Mutations in a minibinder against a homing endonuclease associated repeat protein

The target was a homing endonuclease associated repeat-containing protein from Eubacteriales, possibly a single domain of it. Its site was a largely helical surface that mixed nonpolar patches with polar and charged side chains. The starting binder, 82 residues long, met it mainly through its third helix.

Target sequence: MENKTFQEGRSFNRKVIGRTKEALRALNVQFAQEHAEDSDDMLLEYVRQEAVRFGFTPNAGEIIGGAYISFRFGGWKHVIAAAGLPSPKRQRPITSRKIFQDEFERQTQLYARELRDQEAEEHPEKAGKP

Starting binder: RSRAAGRLGSSAEALRAPLRPFVDWMAKRLKSDPDADPDDTKDEIMKRVKDRFGPEELVDVYFIMDDAIEELELELEEEEDQ

This is the structural model for those sequences.
Amino acid sequence: MENKTFQEGRSFNRKVIGRTKEALRALNVQFAQEHAEDSDDMLLEYVRQEAVRFGFTPNAGEIIGGAYISFRFGGWKHVIAAAGLPSPKRQRPITSRKIFQDEFERQTQLYARELRDQEAEEHPEKAGKP
Amino acid sequence: RSRAAGRLGSSAEALRAPLRPFVDWMAKRLKSDPDADPDDTKDEIMKRVKDRFGPEELVDVYFIMDDAIEELELELEEEEDQ
Repeated sequence: MENKTFQEGRSFNRKVIGRTKEALRALNVQFAQEHAEDSDDMLLEYVRQEAVRFGFTPNAGEIIGGAYISFRFGGWKHVIAAAGLPSPKRQRPITSRKIFQDEFERQTQLYARELRDQEAEEHPEKAGKP
Repeated sequence: RSRAAGRLGSSAEALRAPLRPFVDWMAKRLKSDPDADPDDTKDEIMKRVKDRFGPEELVDVYFIMDDAIEELELELEEEEDQ
């Protein structure tokens, strides 16, 4: 009857994946709001700095703000050409991207904490007795 | 009439219906043309919808299309492995 624990682990991971995607969308929306007045040159320099940090030319989906910057330039191909960067490789699967993995780790901690808080609320006799 | 309540700039769900024809076009194109580049279909759709949506909504559009491409690519890989 170990299937219950295994299925609970799979349910946890699916929830964290969904939370991670939503968090990354929120970060990209925030980027669009915060950088709405940035010049084209400021956005291109950001992309160049991210390429240096990665060690390769990223795709739009691999950096925070890539969707907005792609919109500003009419396509990621135009961003890369204007930045003077080599063509990127094929875009990595969503769950393999560095920004996804970093946020997934954060959401793992946050969701685990929320579940502990819910358990404490449902079983107050066991909870938080300092 | 209030537009502040129910603003969905951080949610993709409200955008799925208006995007359905574009996602269907993309899937049909990618299934029928082995030389089609998914990134090109994404760029084409963004150009077609850029005047319908604000910058925040276009972020959600990008993520909806990215998810759809990944799901299609996983389907195609599974079929080839069989």

All structures and binding outcomes here were predictions, with no experimental measurements behind them. Each design was built from and compared with the reference, the best binder up to that point. Every mutation was in the binder.

1. Isoleucine in place of Lys50 was predicted to destabilize the complex greatly. The lysine, on the second helix, had only grazed the target's Phe71, yet the mutant could not be placed reliably on the target. So faint a contact did not explain the loss, and the starting binder remained the reference.

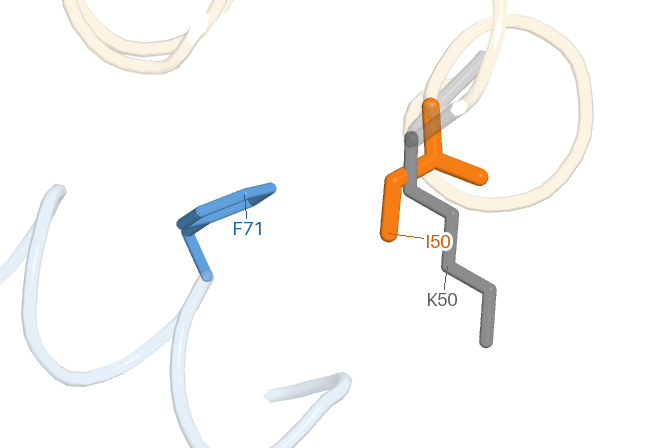
Isoleucine in place of Lys50 near the target's Phe71, with the old side chain gray, the new one orange and target residues blue. Dashes in these pictures mark polar contacts in a single prediction; the text goes by what most predictions agree on, which may be fewer bonds.

2. With valine in place of Asp60, the design was expected to be a stronger binder. The aspartate, on the third helix, had merely brushed the target's Arg25 and Val29, whereas valine packed against Arg25. An arginine offers a nonpolar stem as well as a charged tip, and that surface may have suited valine better. This design became the reference.

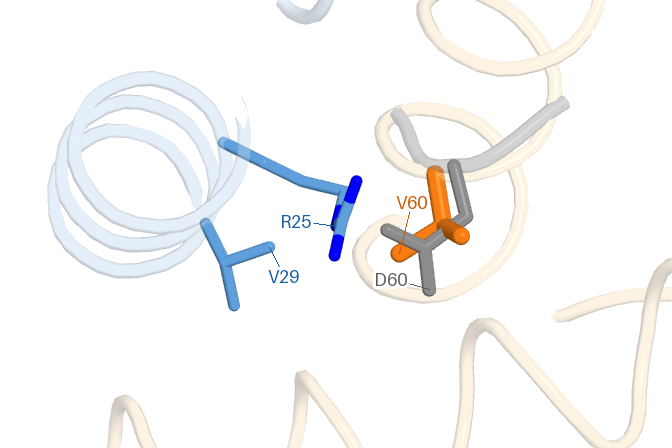
Valine in place of Asp60, with the target's Arg25 and Val29.

3. Phenylalanine in place of Asp39 and alanine in place of Asp66 together gave what was expected to be a much weaker binder. Asp39 had made only glancing contact with the target's Asn59 and Gln91. Asp66 had hydrogen-bonded to Gln91, lain against Ile94 and formed a salt bridge with Arg97. Alanine could supply neither polar interaction, but no dependable model of the complex emerged, and the blame could not be divided. Both mutations were dropped.

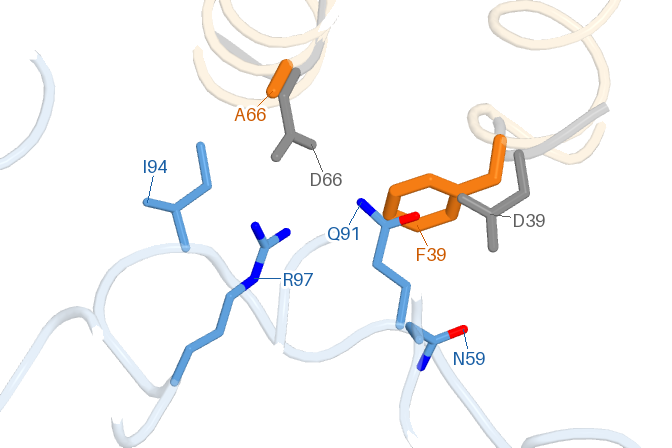
Phenylalanine in place of Asp39 and alanine in place of Asp66, overlaid on the earlier pose beside the target's Asn59, Gln91, Ile94 and Arg97.

4. Tryptophan in place of Tyr62 was predicted to stabilize the complex. The tyrosine, on the third helix, had rested on the target's Ala60, Gly61 and Ala67 and hydrogen-bonded to the Gly61 backbone. Tryptophan kept the packing and gave up the bond. Such small target residues leave room for a broad ring, and fuller coverage probably outweighed the lost bond. Trp62 joined Val60 in the reference.

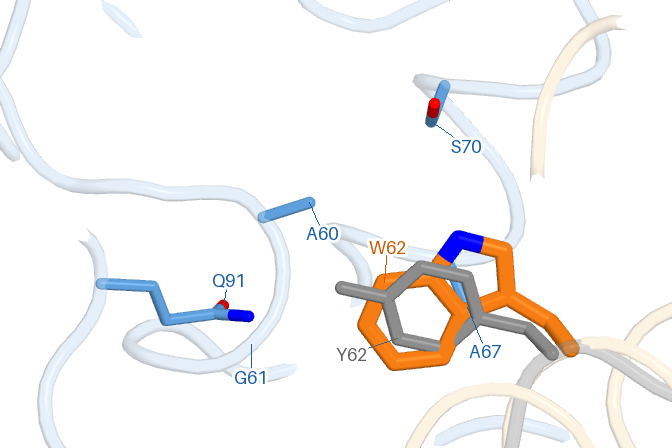
Tryptophan in place of Tyr62, with target residues including Ala60, Gly61 and Ala67.

5. A design with tyrosine in place of Leu8 and threonine in place of Val59 was expected to bind more strongly. On the first helix, Leu8 had touched the target's Val29; tyrosine instead lay against Arg25 and hydrogen-bonded to it. Threonine retained valine's contacts with the target's Asn28 and Val29, but not Phe71.

The binder also shifted. Its Trp62 reached the target's Phe71 while leaving Gly61, its Pro55 gained Tyr68, and its Asp67 formed a salt bridge with Arg25. The binder's Arg16 no longer lay close to the like-charged Arg25, and Asp66 lost its bond to the target's Gln91. A better environment for Arg25 plausibly helped, though neither mutation could be credited alone. Both entered the reference.

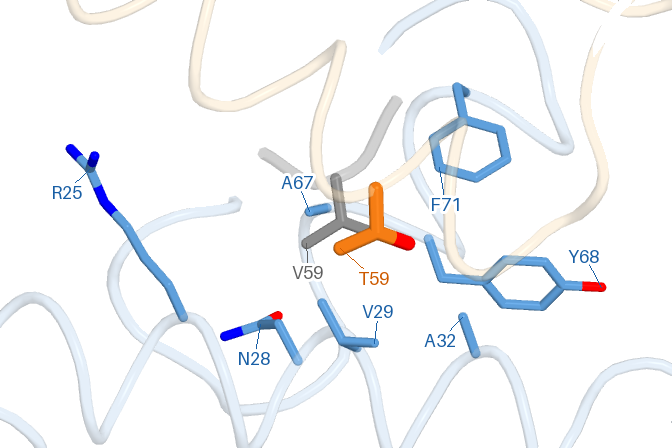
Threonine in place of Val59, with target residues including Asn28, Val29 and Phe71.

6. Arginine in place of Gly9, combined with aspartate in place of Phe63, was predicted to destabilize the complex severely. Gly9 had no lasting contact with the target, while Phe63, on the third helix, had lain across the target's Arg25, Asn28 and Ala67. The mutant's position was too uncertain to interpret. Loss of the ring was a likely cause, although the added arginine might also have mattered. Neither was kept.

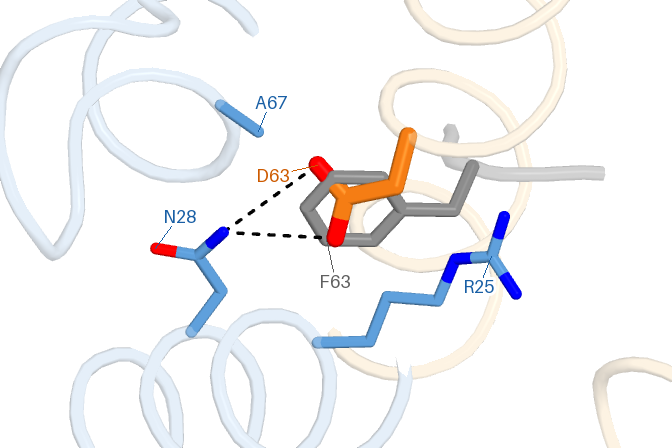
Aspartate in place of Phe63, with the target's Arg25, Asn28 and Ala67.

7. Methionine in place of Tyr8 and valine in place of Phe63 yielded a far weaker predicted binder. Both original rings had flanked the target's Arg25. Methionine lacked the hydrogen-bonding hydroxyl, and valine, though nonpolar, had much less reach than phenylalanine. Either change could have explained why no convincing binding arrangement was found. The reference stood.

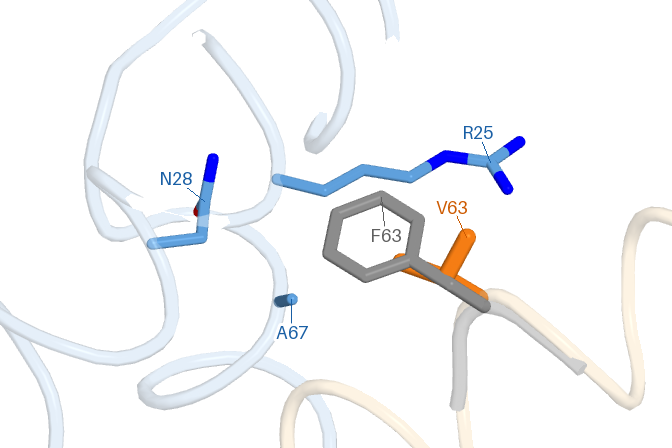
Valine in place of Phe63, superimposed on the earlier pose with the target's Arg25, Asn28 and Ala67.

8. With leucine in place of Ala4 and aspartate in place of Phe63, the complex was predicted to be much less stable. Ala4 sat in a loop without steady target contact, so suspicion again fell on the loss of the ring. The model was unreliable, however, and could not clear the leucine. The pair was discarded.

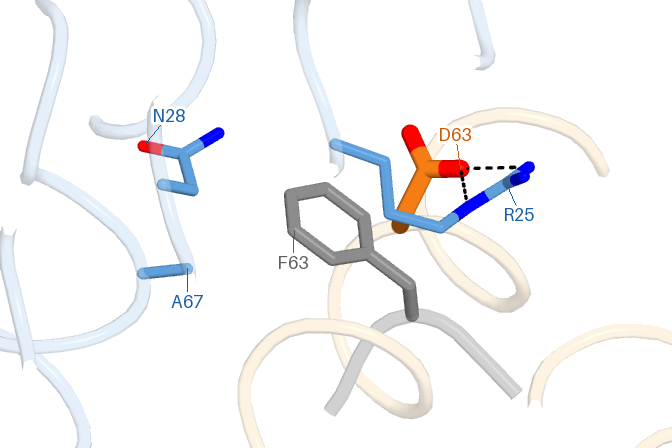
Aspartate in place of Phe63, beside the target's Arg25, Asn28 and Ala67.

9. Aspartate in place of Phe63, on its own, was predicted to destabilize the complex greatly. It formed a salt bridge with the target's Arg25 but lost the ring's contacts with Asn28 and Ala67. As the binder shifted, its Tyr8 left Arg25, its Arg16 approached that same positive charge, and its Met46 left the target's Phe71. A new ion pair evidently could not replace the aromatic packing, even with fresh contacts from the binder's Lys42 and Pro55. Phe63 was retained.

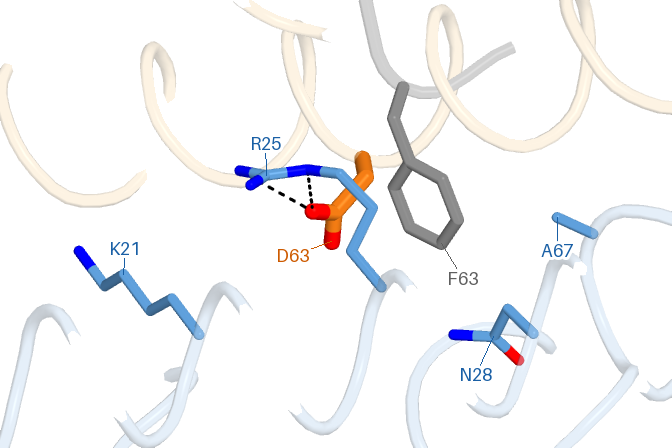
Aspartate in place of Phe63, with the target's Lys21, Arg25, Asn28 and Ala67.

10. Leucine in place of Ala4, by itself, left the predicted stability about the same. The longer side chain reached from its loop to the target's Gln30, but this peripheral contact apparently added little, and it was not adopted. Together, designs 9 and 10 pointed to Asp63 as the source of the loss in design 8.

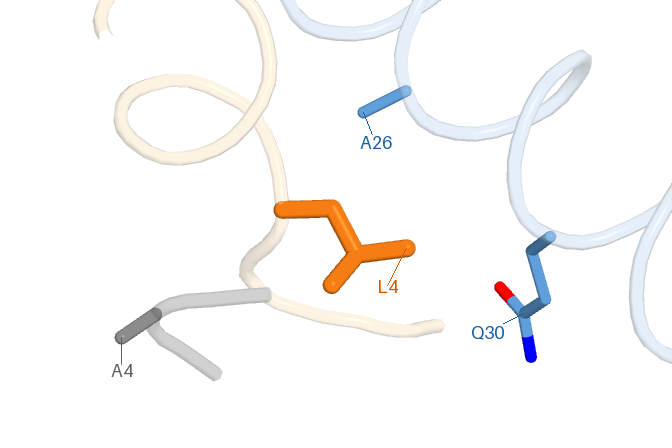
Leucine in place of Ala4 near the target's Ala26 and Gln30, with the old binder overlaid on the new pose.

11. The design carrying isoleucine in place of Met46 and glutamate in place of Phe63 was expected to be a far weaker binder. Met46, on the second helix, had rested against the target's Phe71, and Phe63 against Arg25, Asn28 and Ala67. No trustworthy placement was obtained. Glutamate may have shared aspartate's inability to stand in for a ring, but its effect could not be separated from isoleucine's. Both were set aside.

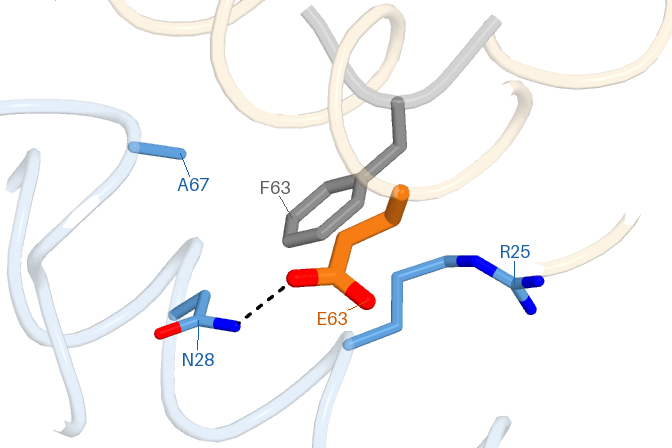
Glutamate in place of Phe63, with the target's Arg25, Asn28 and Ala67.

12. Methionine in place of Leu15 made no appreciable difference to predicted binding. Neither side chain at this first-helix position touched the target consistently, so exchanging one nonpolar residue for another had little to alter. The reference kept its leucine.

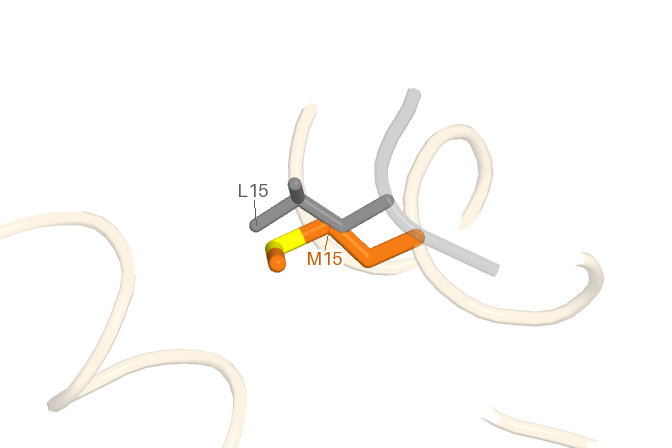
Methionine in place of Leu15, with no target residue close enough to draw.

13. Isoleucine in place of Met46 together with methionine in place of Phe63 was predicted to destabilize the complex markedly. Isoleucine still met the target's Phe71, and methionine touched Leu24, Arg25 and Asn28, though not Ala67. The binder moved and gained some contacts elsewhere, but its Tyr8 lost the target's Arg25 and its Trp62 lost Phe71. A flexible chain may have held the arrangement less well than a flat ring, although isoleucine could have contributed. Neither was carried forward.

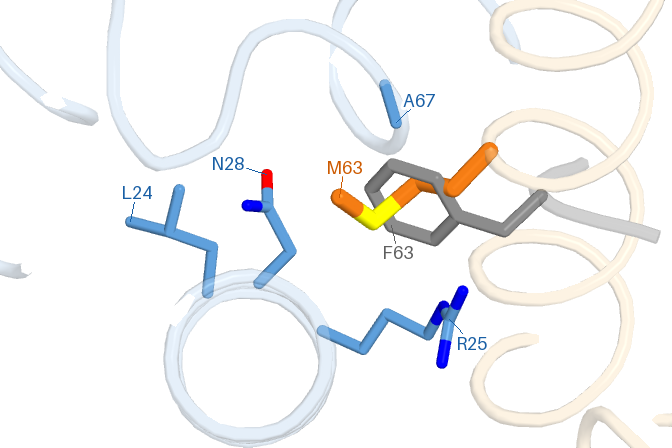
Methionine in place of Phe63, with the target's Leu24, Arg25, Asn28 and Ala67.

14. With tryptophan in place of Tyr8, a weaker binder was expected. The larger ring lay on the target's Val29 instead of packing and hydrogen-bonding with Arg25. The binder's Asp67 also lost its salt bridge to Arg25, and its Trp62 left the target's Phe71. Gains elsewhere, including a salt bridge from Asp66 to the target's Arg97, apparently did not compensate. Tyr8 stayed.

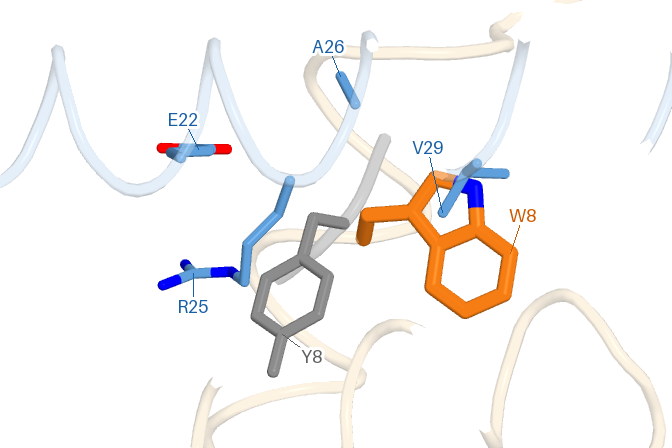
Tryptophan in place of Tyr8, with the target's Glu22, Arg25, Ala26 and Val29.

15. Serine in place of Asp67 was predicted to destabilize the complex severely. The aspartate, on the third helix, had paired with the target's Arg25, which a short, neutral serine could not do in the same way. The mutant settled into no credible pose, suggesting that the salt bridge helped to locate the binder. The mutation was rejected.

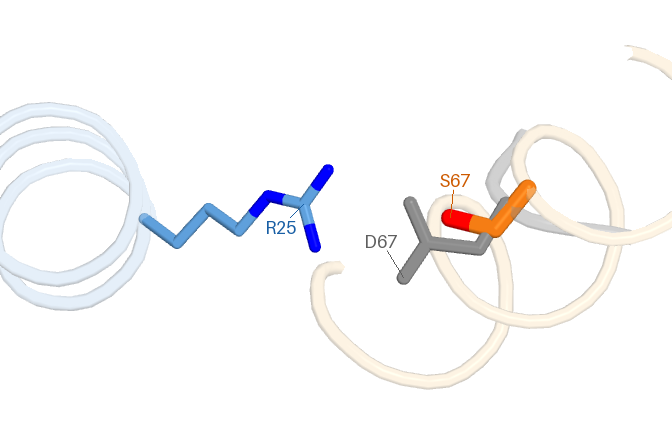
Serine in place of Asp67, overlaid on the earlier pose with the target's Arg25.

16. Lysine in place of Glu56 gave a design expected to bind much more weakly. The glutamate, early in the third helix, had lain against the target's Val29 and Gln33; lysine kept only Gln33. The binder shifted, and its Tyr8 parted from the target's Arg25. Charge reversal may have disturbed the fit, though Glu56 had no salt bridge to lose. The reference was unchanged.

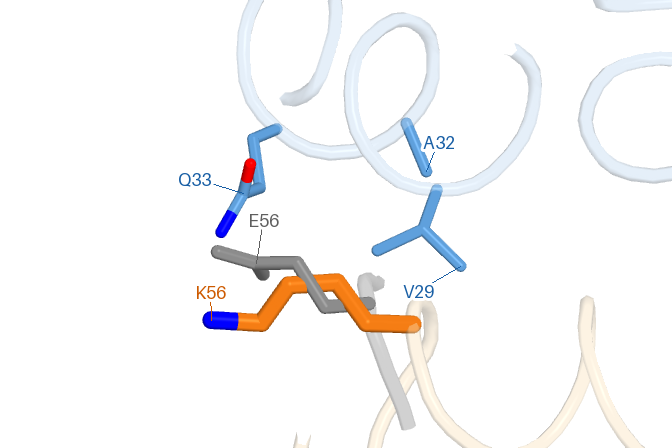
Lysine in place of Glu56, with the target's Val29, Ala32 and Gln33.

17. Tyrosine in place of Asp43 was predicted to destabilize the complex greatly. The aspartate, on the second helix, had just skirted the target's loop residues Gly74 and Gly75. Tyrosine pressed against Gly74, while the binder's Trp62 lost the target's Ala60. The bulky ring may have crowded the loop, but these modest changes did not account for so large an effect. Asp43 was kept.

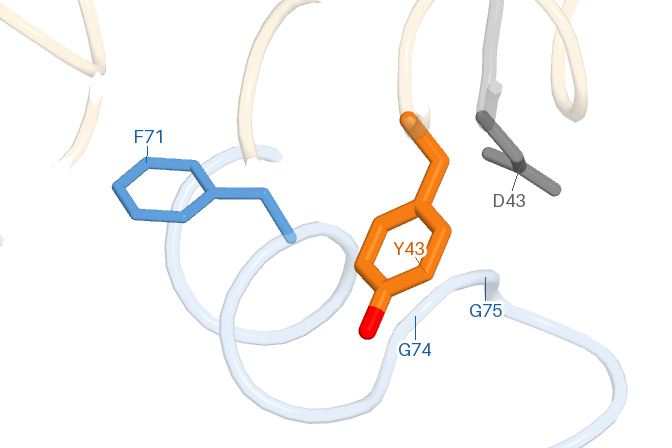
Tyrosine in place of Asp43, with the target's Phe71, Gly74 and Gly75.

18. Phenylalanine in place of Tyr8 was expected to make the binder weaker. Without the hydroxyl, the ring made no persistent target contact. As in design 14, the binder's Asp67 lost the target's Arg25 and its Trp62 lost Phe71, while Asp66 gained Arg97. The parallel suggested that tyrosine's hydrogen bond helped hold the wider interface in register, and tyrosine was retained.

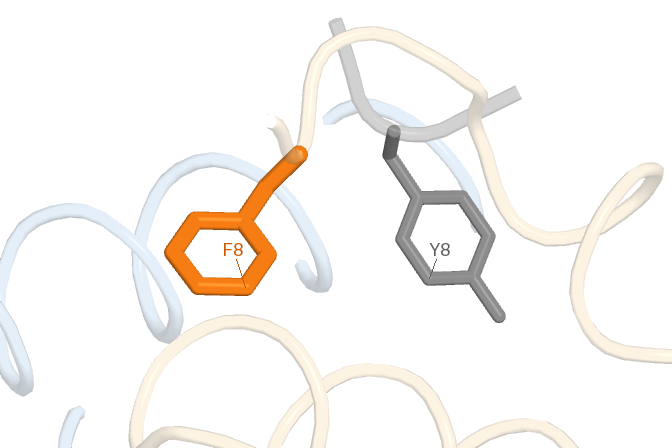
Phenylalanine in place of Tyr8, with the old binder overlaid on the new pose and no target residue near enough to draw.

19. Alanine in place of Glu56 with aspartate in place of Phe63 was predicted to destabilize the complex sharply. The pair removed side chains that had covered the target's Val29 and Gln33, and its Arg25, Asn28 and Ala67, and the binder could not be positioned with confidence. Because Asp63 alone had been so damaging, little could be learned about alanine. Neither was adopted.

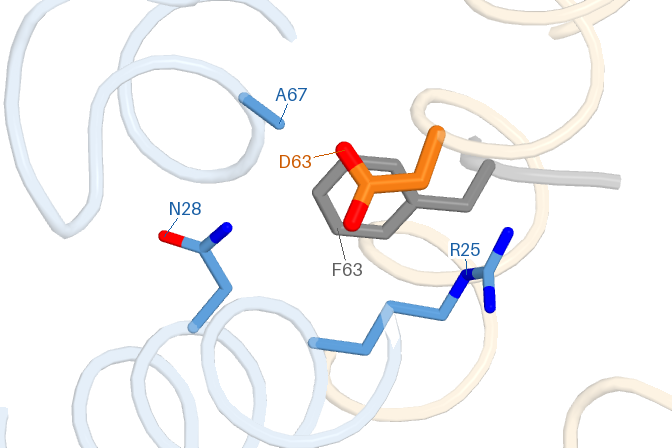
Aspartate in place of Phe63, shown with the target's Arg25, Asn28 and Ala67.

The best binder overall was design 5, which carried Tyr8, Thr59, Val60 and Trp62. Its interface was modelled with confidence, and it was expected to be a far stronger binder than the starting sequence.

Final binder: RSRAAGRYGSSAEALRAPLRPFVDWMAKRLKSDPDADPDDTKDEIMKRVKDRFGPEELTVVWFIMDDAIEELELELEEEEDQ

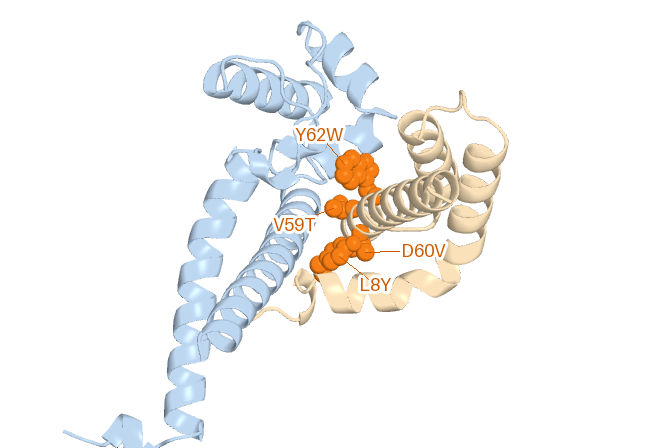
The final complex, with the target pale blue, the binder pale orange and side chains that differ from the start as orange spheres.

The predictions favored a binder that surrounded the target's Arg25, with a tyrosine at position 8 to pack and hydrogen-bond, a phenylalanine at 63 extending to the target's Asn28 and Ala67, and an aspartate at 67 for a salt bridge. Nearby, valine was preferred to aspartate at binder position 60. A broad tryptophan at 62 covered the target's Ala60, Ala67, Ser70 and Phe71, with the binder's Met46 and Leu58 also against Phe71. The binder's Pro55, Glu56 and Thr59 covered the target's Asn28, Val29, Ala32, Gln33 and Tyr68, and its Asp40 paired with Lys77, although most of these contacts were not tested singly.

The predictions argued against giving up the ring at binder position 63, even for a salt bridge, and against losing the hydroxyl at 8 or the charge at 67. They also disfavored lysine at 56, tyrosine at 43 and isoleucine at 50, though the original residues at the last two had only fringed the target.